# Editing a minibinder against an alphaproteobacterial response regulator

A tryptophan sits on a helix of the target, a response regulator from Alphaproteobacteria, with nonpolar and acidic side chains around it and several loops nearby. This is the site considered for a 93-residue helical minibinder.

Target sequence: MSLSLLNNSDCIKVIVAEDEPLIAWMLEDALSGMGLVVVGPFATVAEASTCVLSEDPQLAVLDVDLADGAVYPLADALHKKNVPLIFHTANTDRVDLKGRYDGSRVVLKPSNVTLLQSVVEDACSRLRA

Starting binder: SGVSREFMEEIISMVFGEEGPEAEEIYEDLSEEDEDELIEALSDAYEEIQEEYGLNERPLTKAEQKEALRKLKRRFRAWVRRYMRRHGLRLSQ

Predicted structure:
């Protein structure tokens, strides 16, 4: 069942990529509680990439390491579409995320949900402006 | 499915943030020993939940996800109450 017809006019869609189930569910609860429509959460790049085309998300919250590899193919596709990226991840030492994805934000794990929500809210404010 | 310290620290940070400024203050003030105790207690709880729900083996319904989260958060809050009692701190009034 497609929810996009019910929510397209009212809500920002955020794609979420996170492979730890409990963290993914907590992210979904936190973001839905802000009034966002969560696309996912997805544990793999493959699943998330399939949904980018059909759901056309406006914002992304991405872990760098997913069950099927690093998030970069997905992040590259979203960035090319000018989708703002928020990386919610434990380690950024392998890639300069802000250099590769100009305008992206990084929220380092562990983080409280209030910090993540404030970064997401700031991004939403910019999308609405 | 092993439970990493990093994963537990993320769960703890997210739950403390949900509980508001009083709980965040407690987390910021935890000694290393108290934080280790909290992580161990929540790791045990998470393992029990993994066994009960098969978390890494199949998708859970939204209702099952919320119930699993509720159980974990309940164990967290129980730990916080015991910690506050041990240190003579006031419970929420």
């Amino acid at each position: 069942m497609s929810l996009s017809l019910l929510n397209n006019s009212d809500c920002i869609k955020v794609i979420v990529a996170e492979d730890e189930p409990l963290i993914a569910w907590m992210l979904e609860d936190a973001l839905s509680g802000m009034g966002l429509v969560v696309v996912g959460p997805f544990a793999t790049v493959a699943e998330a990439s399939t949904c980018v085309l059909s759901e056309d998300p406006q914002l992304a919250v991405l872990d760098v390491d997913l069950a099927d590899g690093a998030v970069y193919p997905l992040a590259d596709a979203l960035h090319k579409k000018n989708v703002p990226l928020i990386f919610h991840t434990a380690n950024t030492d392998r890639v300069d995320l802000k250099g590769r994805y100009d305008g992206s934000r990084v929220v380092l794990k562990p983080s409280n949900v209030t910090l993540l929500q404030s970064v997401v809210e700031d991004a939403c404010s910019r999308l609405r402006a | 499915s092993g439970v990493s310290r990093e994963f537990m620290e993320e769960i703890i940070s997210m739950v403390f943030g949900e509980e508001g400024p009083e709980a965040e203050e407690i987390y910021e003030d935890l000694s290393e020993e108290d934080e280790d105790e909290l992580i161990e207690a929540l790791s045990d709880a998470y393992e029990e939940i993994q066994e009960e729900y098969g978390l890494n083996e199949r998708p859970l319904t939204k209702a099952e996800q919320k119930e699993a989260l509720r159980k974990l958060k309940r164990r967290f809050r129980a730990w916080v109450r015991r910690y506050m009692r041990r240190h003579g701190l006031r419970l929420s009034q």

Nothing here is measured in the laboratory: all structures and binding outcomes are computed. Each variant is made from the best design so far, the current lead, and compared with it.

## 1. K62L

Suppose the binder carries K62L in its fourth helix. Is it predicted to bind more poorly?

Yes, it is, so the starting design remains the current lead. Neither design has a reliable placement on the target, so contacts cannot explain the loss.

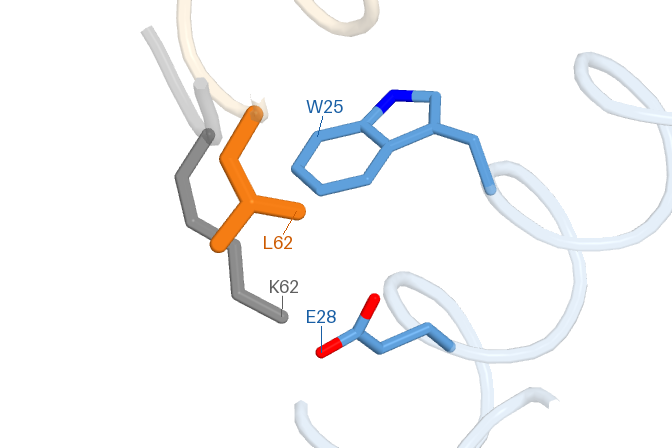
K62L is shown with target Trp25 and Glu28, the old side chain in gray, the new one in orange and the target residues in blue. Dashes in these pictures mark polar contacts in a single prediction; a bond that most other predictions lack is treated as absent in the text.

## 2. E10Y

Could E10Y, in the binder's first helix, give a tighter hold?

No, the predicted hold stays similar, and the edit is dropped. With an aromatic ring in place of the acid, the binder's position on the target is still uncertain.

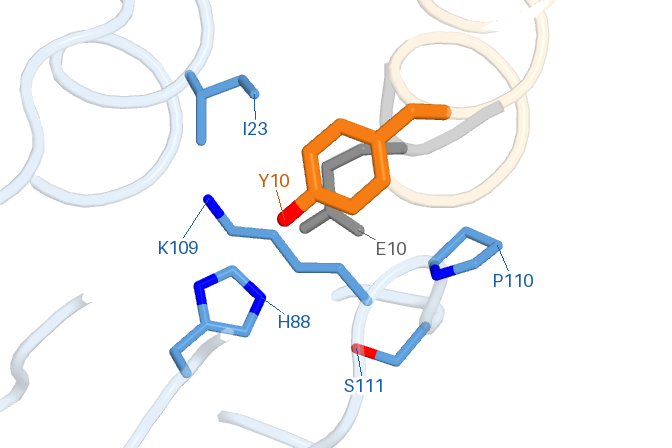
E10Y is shown with target Ile23, His88, Lys109, Pro110 and Ser111.

## 3. E10T

What does E10T do to predicted affinity?

It raises it, and this variant becomes the current lead. The binder now takes a well-defined position, with its Thr10 against target Ile23 and Lys109. A short, branched side chain probably fits this spot better than glutamate or tyrosine.

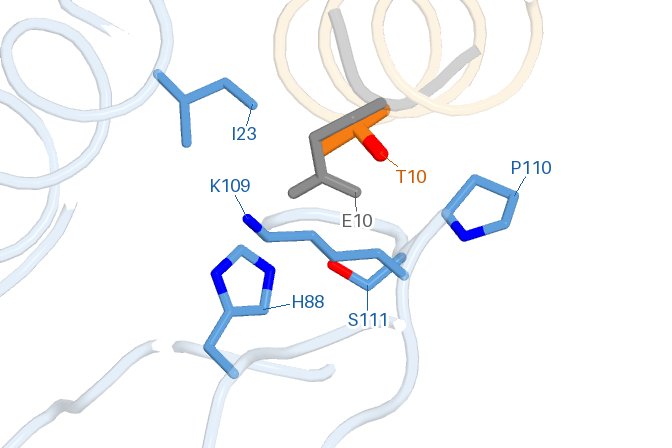
E10T is shown with target Ile23, His88, Lys109, Pro110 and Ser111.

## 4. L69S

Where does L69S belong: stronger binder, weaker binder or no change?

It is predicted to be a weaker binder. Leu69, in the binder's fourth helix, rests against target Trp25 and Met26, while the serine variant has no dependable placement. A small polar group likely cannot cover that nonpolar surface.

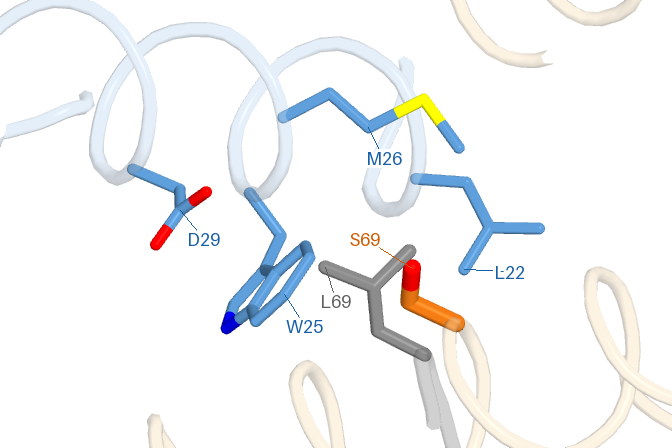
L69S is shown with target Leu22, Trp25, Met26 and Asp29.

## 5. V15L

With V15L in its first helix, would the binder hold on more firmly?

Yes, the modelled hold is firmer, and the current lead becomes E10T/V15L. Both side chains touch target Met26, but the longer leucine may fit it more snugly. Binder Lys73 also gains a salt bridge to target Asp29, which may contribute.

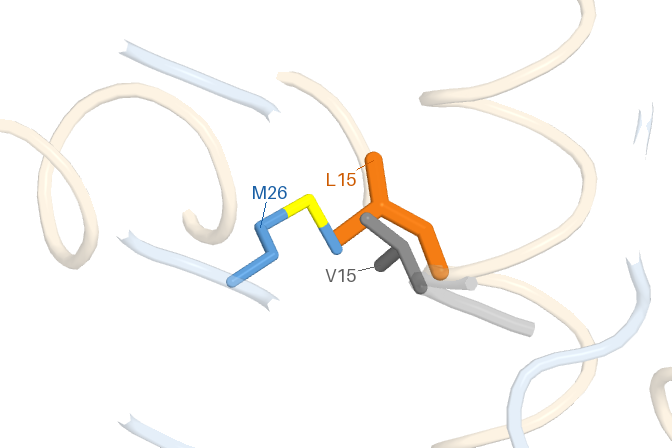
V15L is shown with target Met26.

## 6. M14F

The M14F variant and the current lead are predicted to bind about equally. True or false?

True, so methionine stays. Met14, in the binder's first helix, touches target Met26, Leu27 and Val113. Phenylalanine keeps these and also reaches target His88, Ser111 and Leu116. Either large nonpolar side chain seems adequate, and wider contact brings no clear benefit.

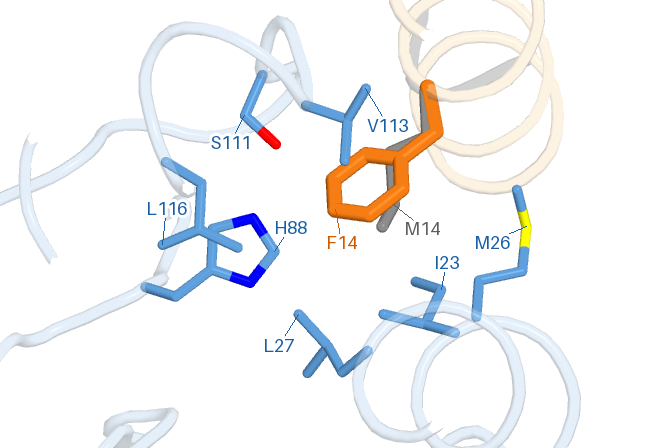
M14F is shown with target Ile23, Met26, Leu27, His88, Ser111, Val113 and Leu116.

## 7. K62A

Suppose K62A is present. Does the design become a poorer binder?

Yes, poorer binding is predicted. Binder Lys62 lies against target Glu28 and forms a salt bridge with it, whereas alanine makes no lasting contact. Losing the charge pair probably outweighs the contact that binder Leu69 gains with target Trp25. Leucine, tried here earlier, also lacks the charge.

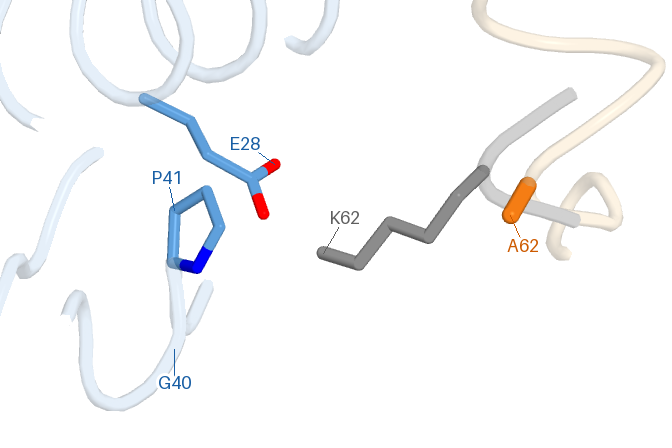
K62A is shown with target Glu28, Gly40 and Pro41.

## 8. T10H

Could T10H tighten the binder's hold?

No, the computed hold is looser. Like threonine, histidine touches target Ile23, Lys109 and Pro110. It adds a hydrogen bond to the backbone of target Ser111, but binder Ser13 loses its own bond to that backbone. Together with the tyrosine result, this suggests that a ring suits the position less well than a compact side chain.

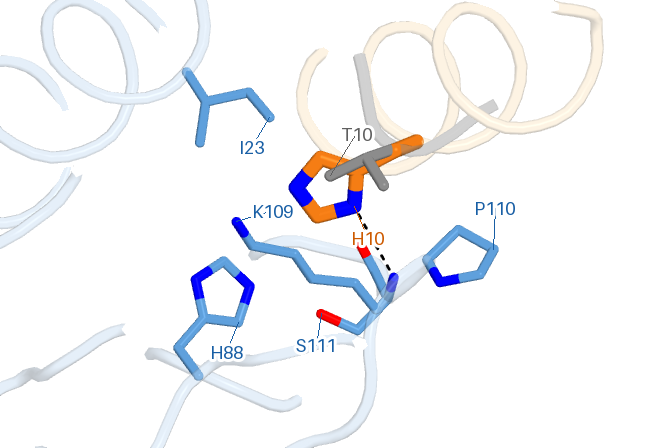
T10H is shown with target Ile23, His88, Lys109, Pro110 and Ser111.

## 9. G17Y

How does G17Y affect affinity for the target?

It lowers predicted affinity. Gly17, in the binder's first helix, hydrogen-bonds through its backbone to target Thr114. Tyrosine instead lies against target Val113, Thr114 and Gln117, with a hydrogen bond to the last. Meanwhile, binder Thr10 loses touch with target Lys109, and binder Ser13 and Glu24 lose hydrogen bonds to target Asn112. The added bulk may push neighboring residues out of place.

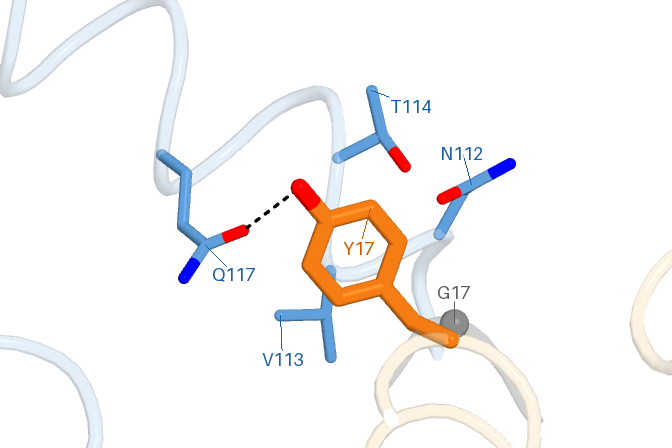
G17Y is shown with target Asn112, Val113, Thr114 and Gln117.

## 10. Q65V

Does Q65V count as a stronger binder, a weaker binder or no change?

The prediction is essentially no change, so glutamine stays. Gln65, in the binder's fourth helix, touches target Trp25, and valine touches both Trp25 and Pro21. Binder Glu24 gains a hydrogen bond to target Thr114, and binder Leu55 reaches target Pro21. However, binder Phe7 and Ile11 leave target Leu22, and Ile11 also leaves target Met26. The gains and losses plausibly cancel.

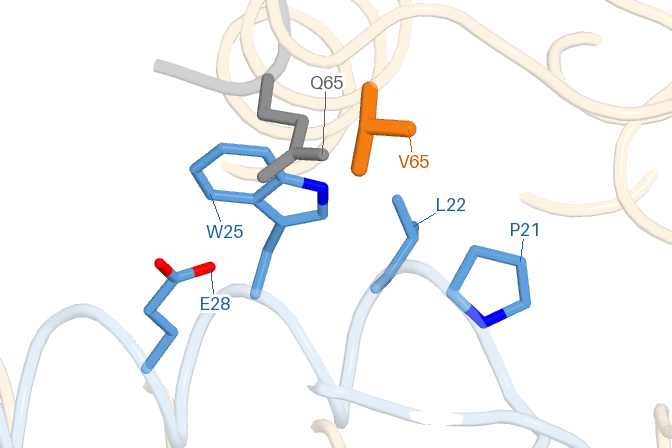
Q65V is shown with target Pro21, Leu22, Trp25 and Glu28.

## 11. L72P

Would a binder carrying L72P grip the target more firmly?

No, the predicted grip is far weaker. Binder Leu72 sits against target Leu22, and with proline the binder can no longer be placed reliably. Proline lacks the backbone hydrogen used in helical bonding, so it probably distorts the fourth helix as well as removing a nonpolar contact.

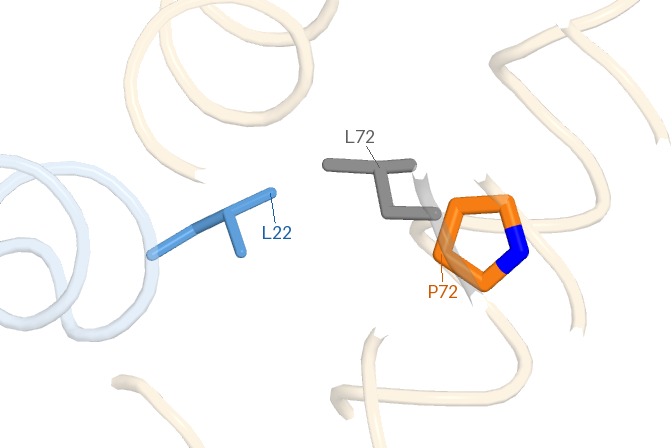
L72P is shown with target Leu22, the variant overlaid on the earlier design's pose.

## 12. S13T

S13T leaves predicted binding about equal to that of the current lead. True or false?

True, and serine is kept. Ser13, in the binder's first helix, touches target Pro110 and Ser111 and hydrogen-bonds to the backbone of Ser111 and Asn112. Threonine lies against all of them without those bonds, while binder Leu69 gains contact with target Trp25. The extra packing may offset the lost bonds.

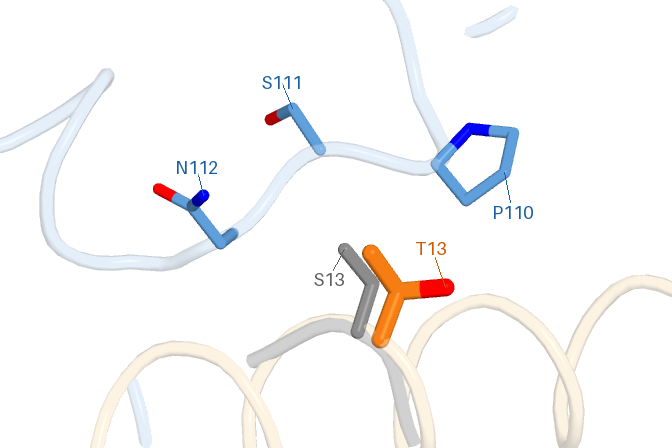
S13T is shown with target Pro110, Ser111 and Asn112.

## 13. E6D

Suppose the binder's first helix carries E6D. Does binding suffer?

No, it is expected to be about as good as before, and the current lead stands. Binder Glu6 reaches target Ala90, while the shorter aspartate has no persistent partner. That contact seems to matter little.

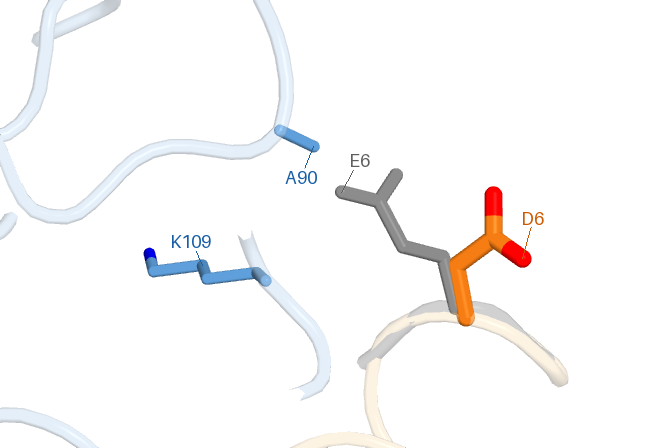
E6D is shown with target Ala90 and Lys109.

## 14. L60F

Could L60F, in a binder loop, make the hold tighter?

No, the modelled hold is looser. Both leucine and phenylalanine meet target Trp25, but in the variant binder Leu55 loses its contact with that tryptophan. The larger ring may crowd out its neighbor.

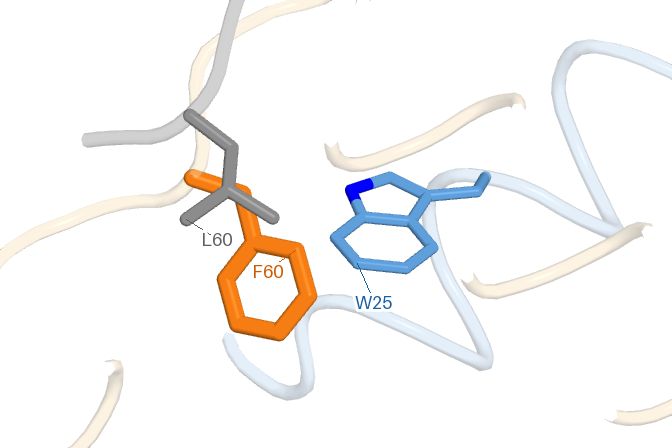
L60F is shown with target Trp25, the old binder overlaid on the new pose.

## 15. E6P

What happens to affinity with E6P?

Predicted affinity is about unchanged, so glutamate stays. Like aspartate, proline gives up the contact with target Ala90 at no clear cost. The position lies near the start of the binder's first helix, where proline is generally easier to accommodate.

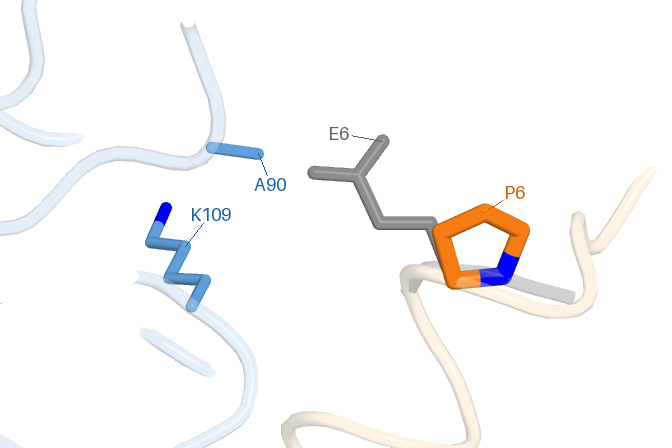
E6P is shown with target Ala90 and Lys109.

## 16. M14Q

Which describes M14Q: stronger binder, weaker binder or no change?

A weaker binder is predicted. Binder Met14 spans target Met26, Leu27 and Val113, but glutamine touches only Met26. Binder Gly17 also loses its backbone hydrogen bond to target Thr114. Binder Glu18 no longer lies near the like-charged target Asp29, though any relief appears insufficient. Since phenylalanine is tolerated and glutamine resembles methionine in size, nonpolar character is the likely requirement.

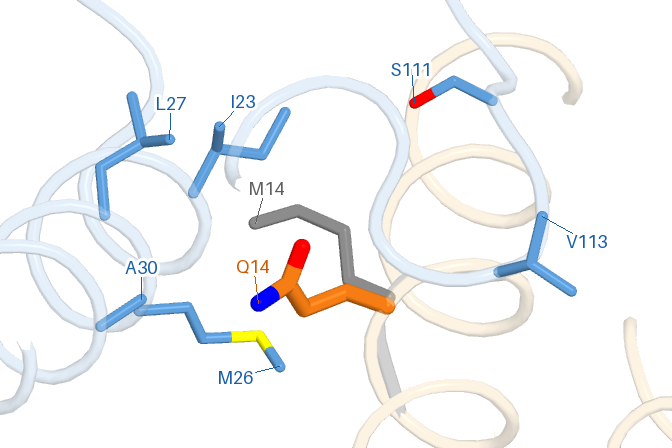
M14Q is shown with target Ile23, Met26, Leu27, Ala30, Ser111 and Val113.

## 17. F7T

Given F7T in its first helix, would the binder hold the target more firmly?

Yes, the predicted hold is far firmer, and this variant becomes the current lead. Binder Phe7 touches target Glu20, Leu22 and Ile23, whereas threonine touches only Glu20. Elsewhere, binder Leu55 reaches target Pro21, and binder Glu18 is no longer close to target Asp29. Binder Lys73 loses its salt bridge to that aspartate, and binder Ser13 loses its bond to the backbone of target Asn112.

A small polar side chain may suit the acidic neighbor and let the helix settle better, but the contacts alone do not explain so large a gain.

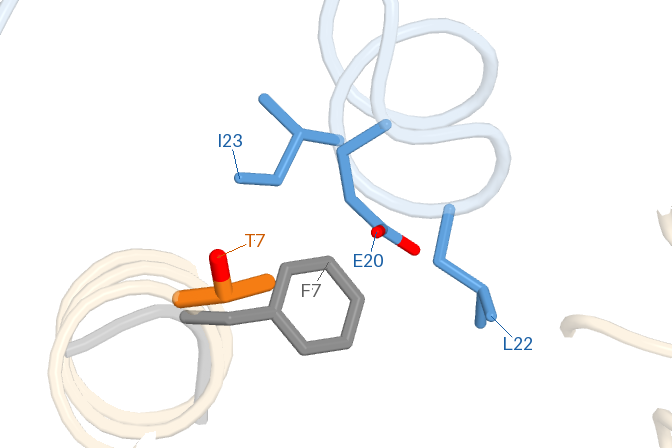
F7T is shown with target Glu20, Leu22 and Ile23.

## What the target wants from a binder

The best design overall is F7T/E10T/V15L. It has a confidently modelled interface and is predicted to bind far better than the start.

Final binder: SGVSRETMETIISMLFGEEGPEAEEIYEDLSEEDEDELIEALSDAYEEIQEEYGLNERPLTKAEQKEALRKLKRRFRAWVRRYMRRHGLRLSQ

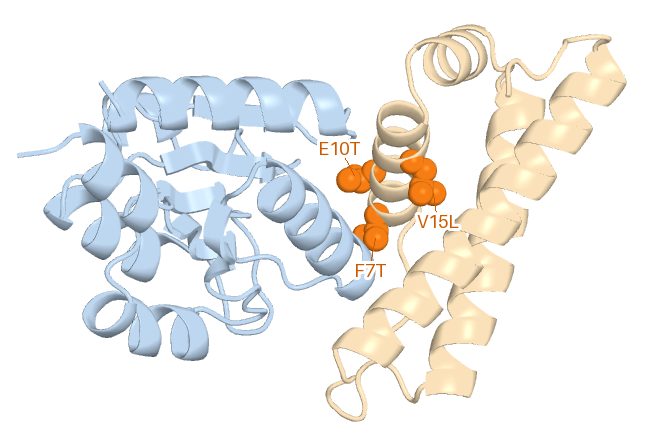
The whole final complex shows the target in pale blue, the binder in pale orange and the side chains of F7T/E10T/V15L as orange spheres.

The predictions favor nonpolar cover for the target's tryptophan-bearing helix. Binder Leu55, Leu60, Gln65, Ala68 and Leu69 surround target Trp25, binder Met14, Leu15 and Leu69 meet target Met26, and binder Leu72 covers target Leu22. Leucine is preferred to valine at binder position 15, while position 14 accepts methionine or phenylalanine.

Around this patch, the predictions favor compact threonines at binder positions 7 and 10 and a positive lysine at 62, opposite target Glu28. Modelled hydrogen bonds also join binder Tyr46 to target Glu20 and binder Glu24 to target Asn112, although no variant edits either binder residue. Binder positions 6, 13 and 65 tolerate the replacements tried.

The predictions argue against polar replacements at binder positions 14 and 69, loss of the charge at 62, rings at 7, 10, 17 and 60, and proline at 72. They favor side chains that fit without displacing their neighbors, even when a larger one would touch more of the target.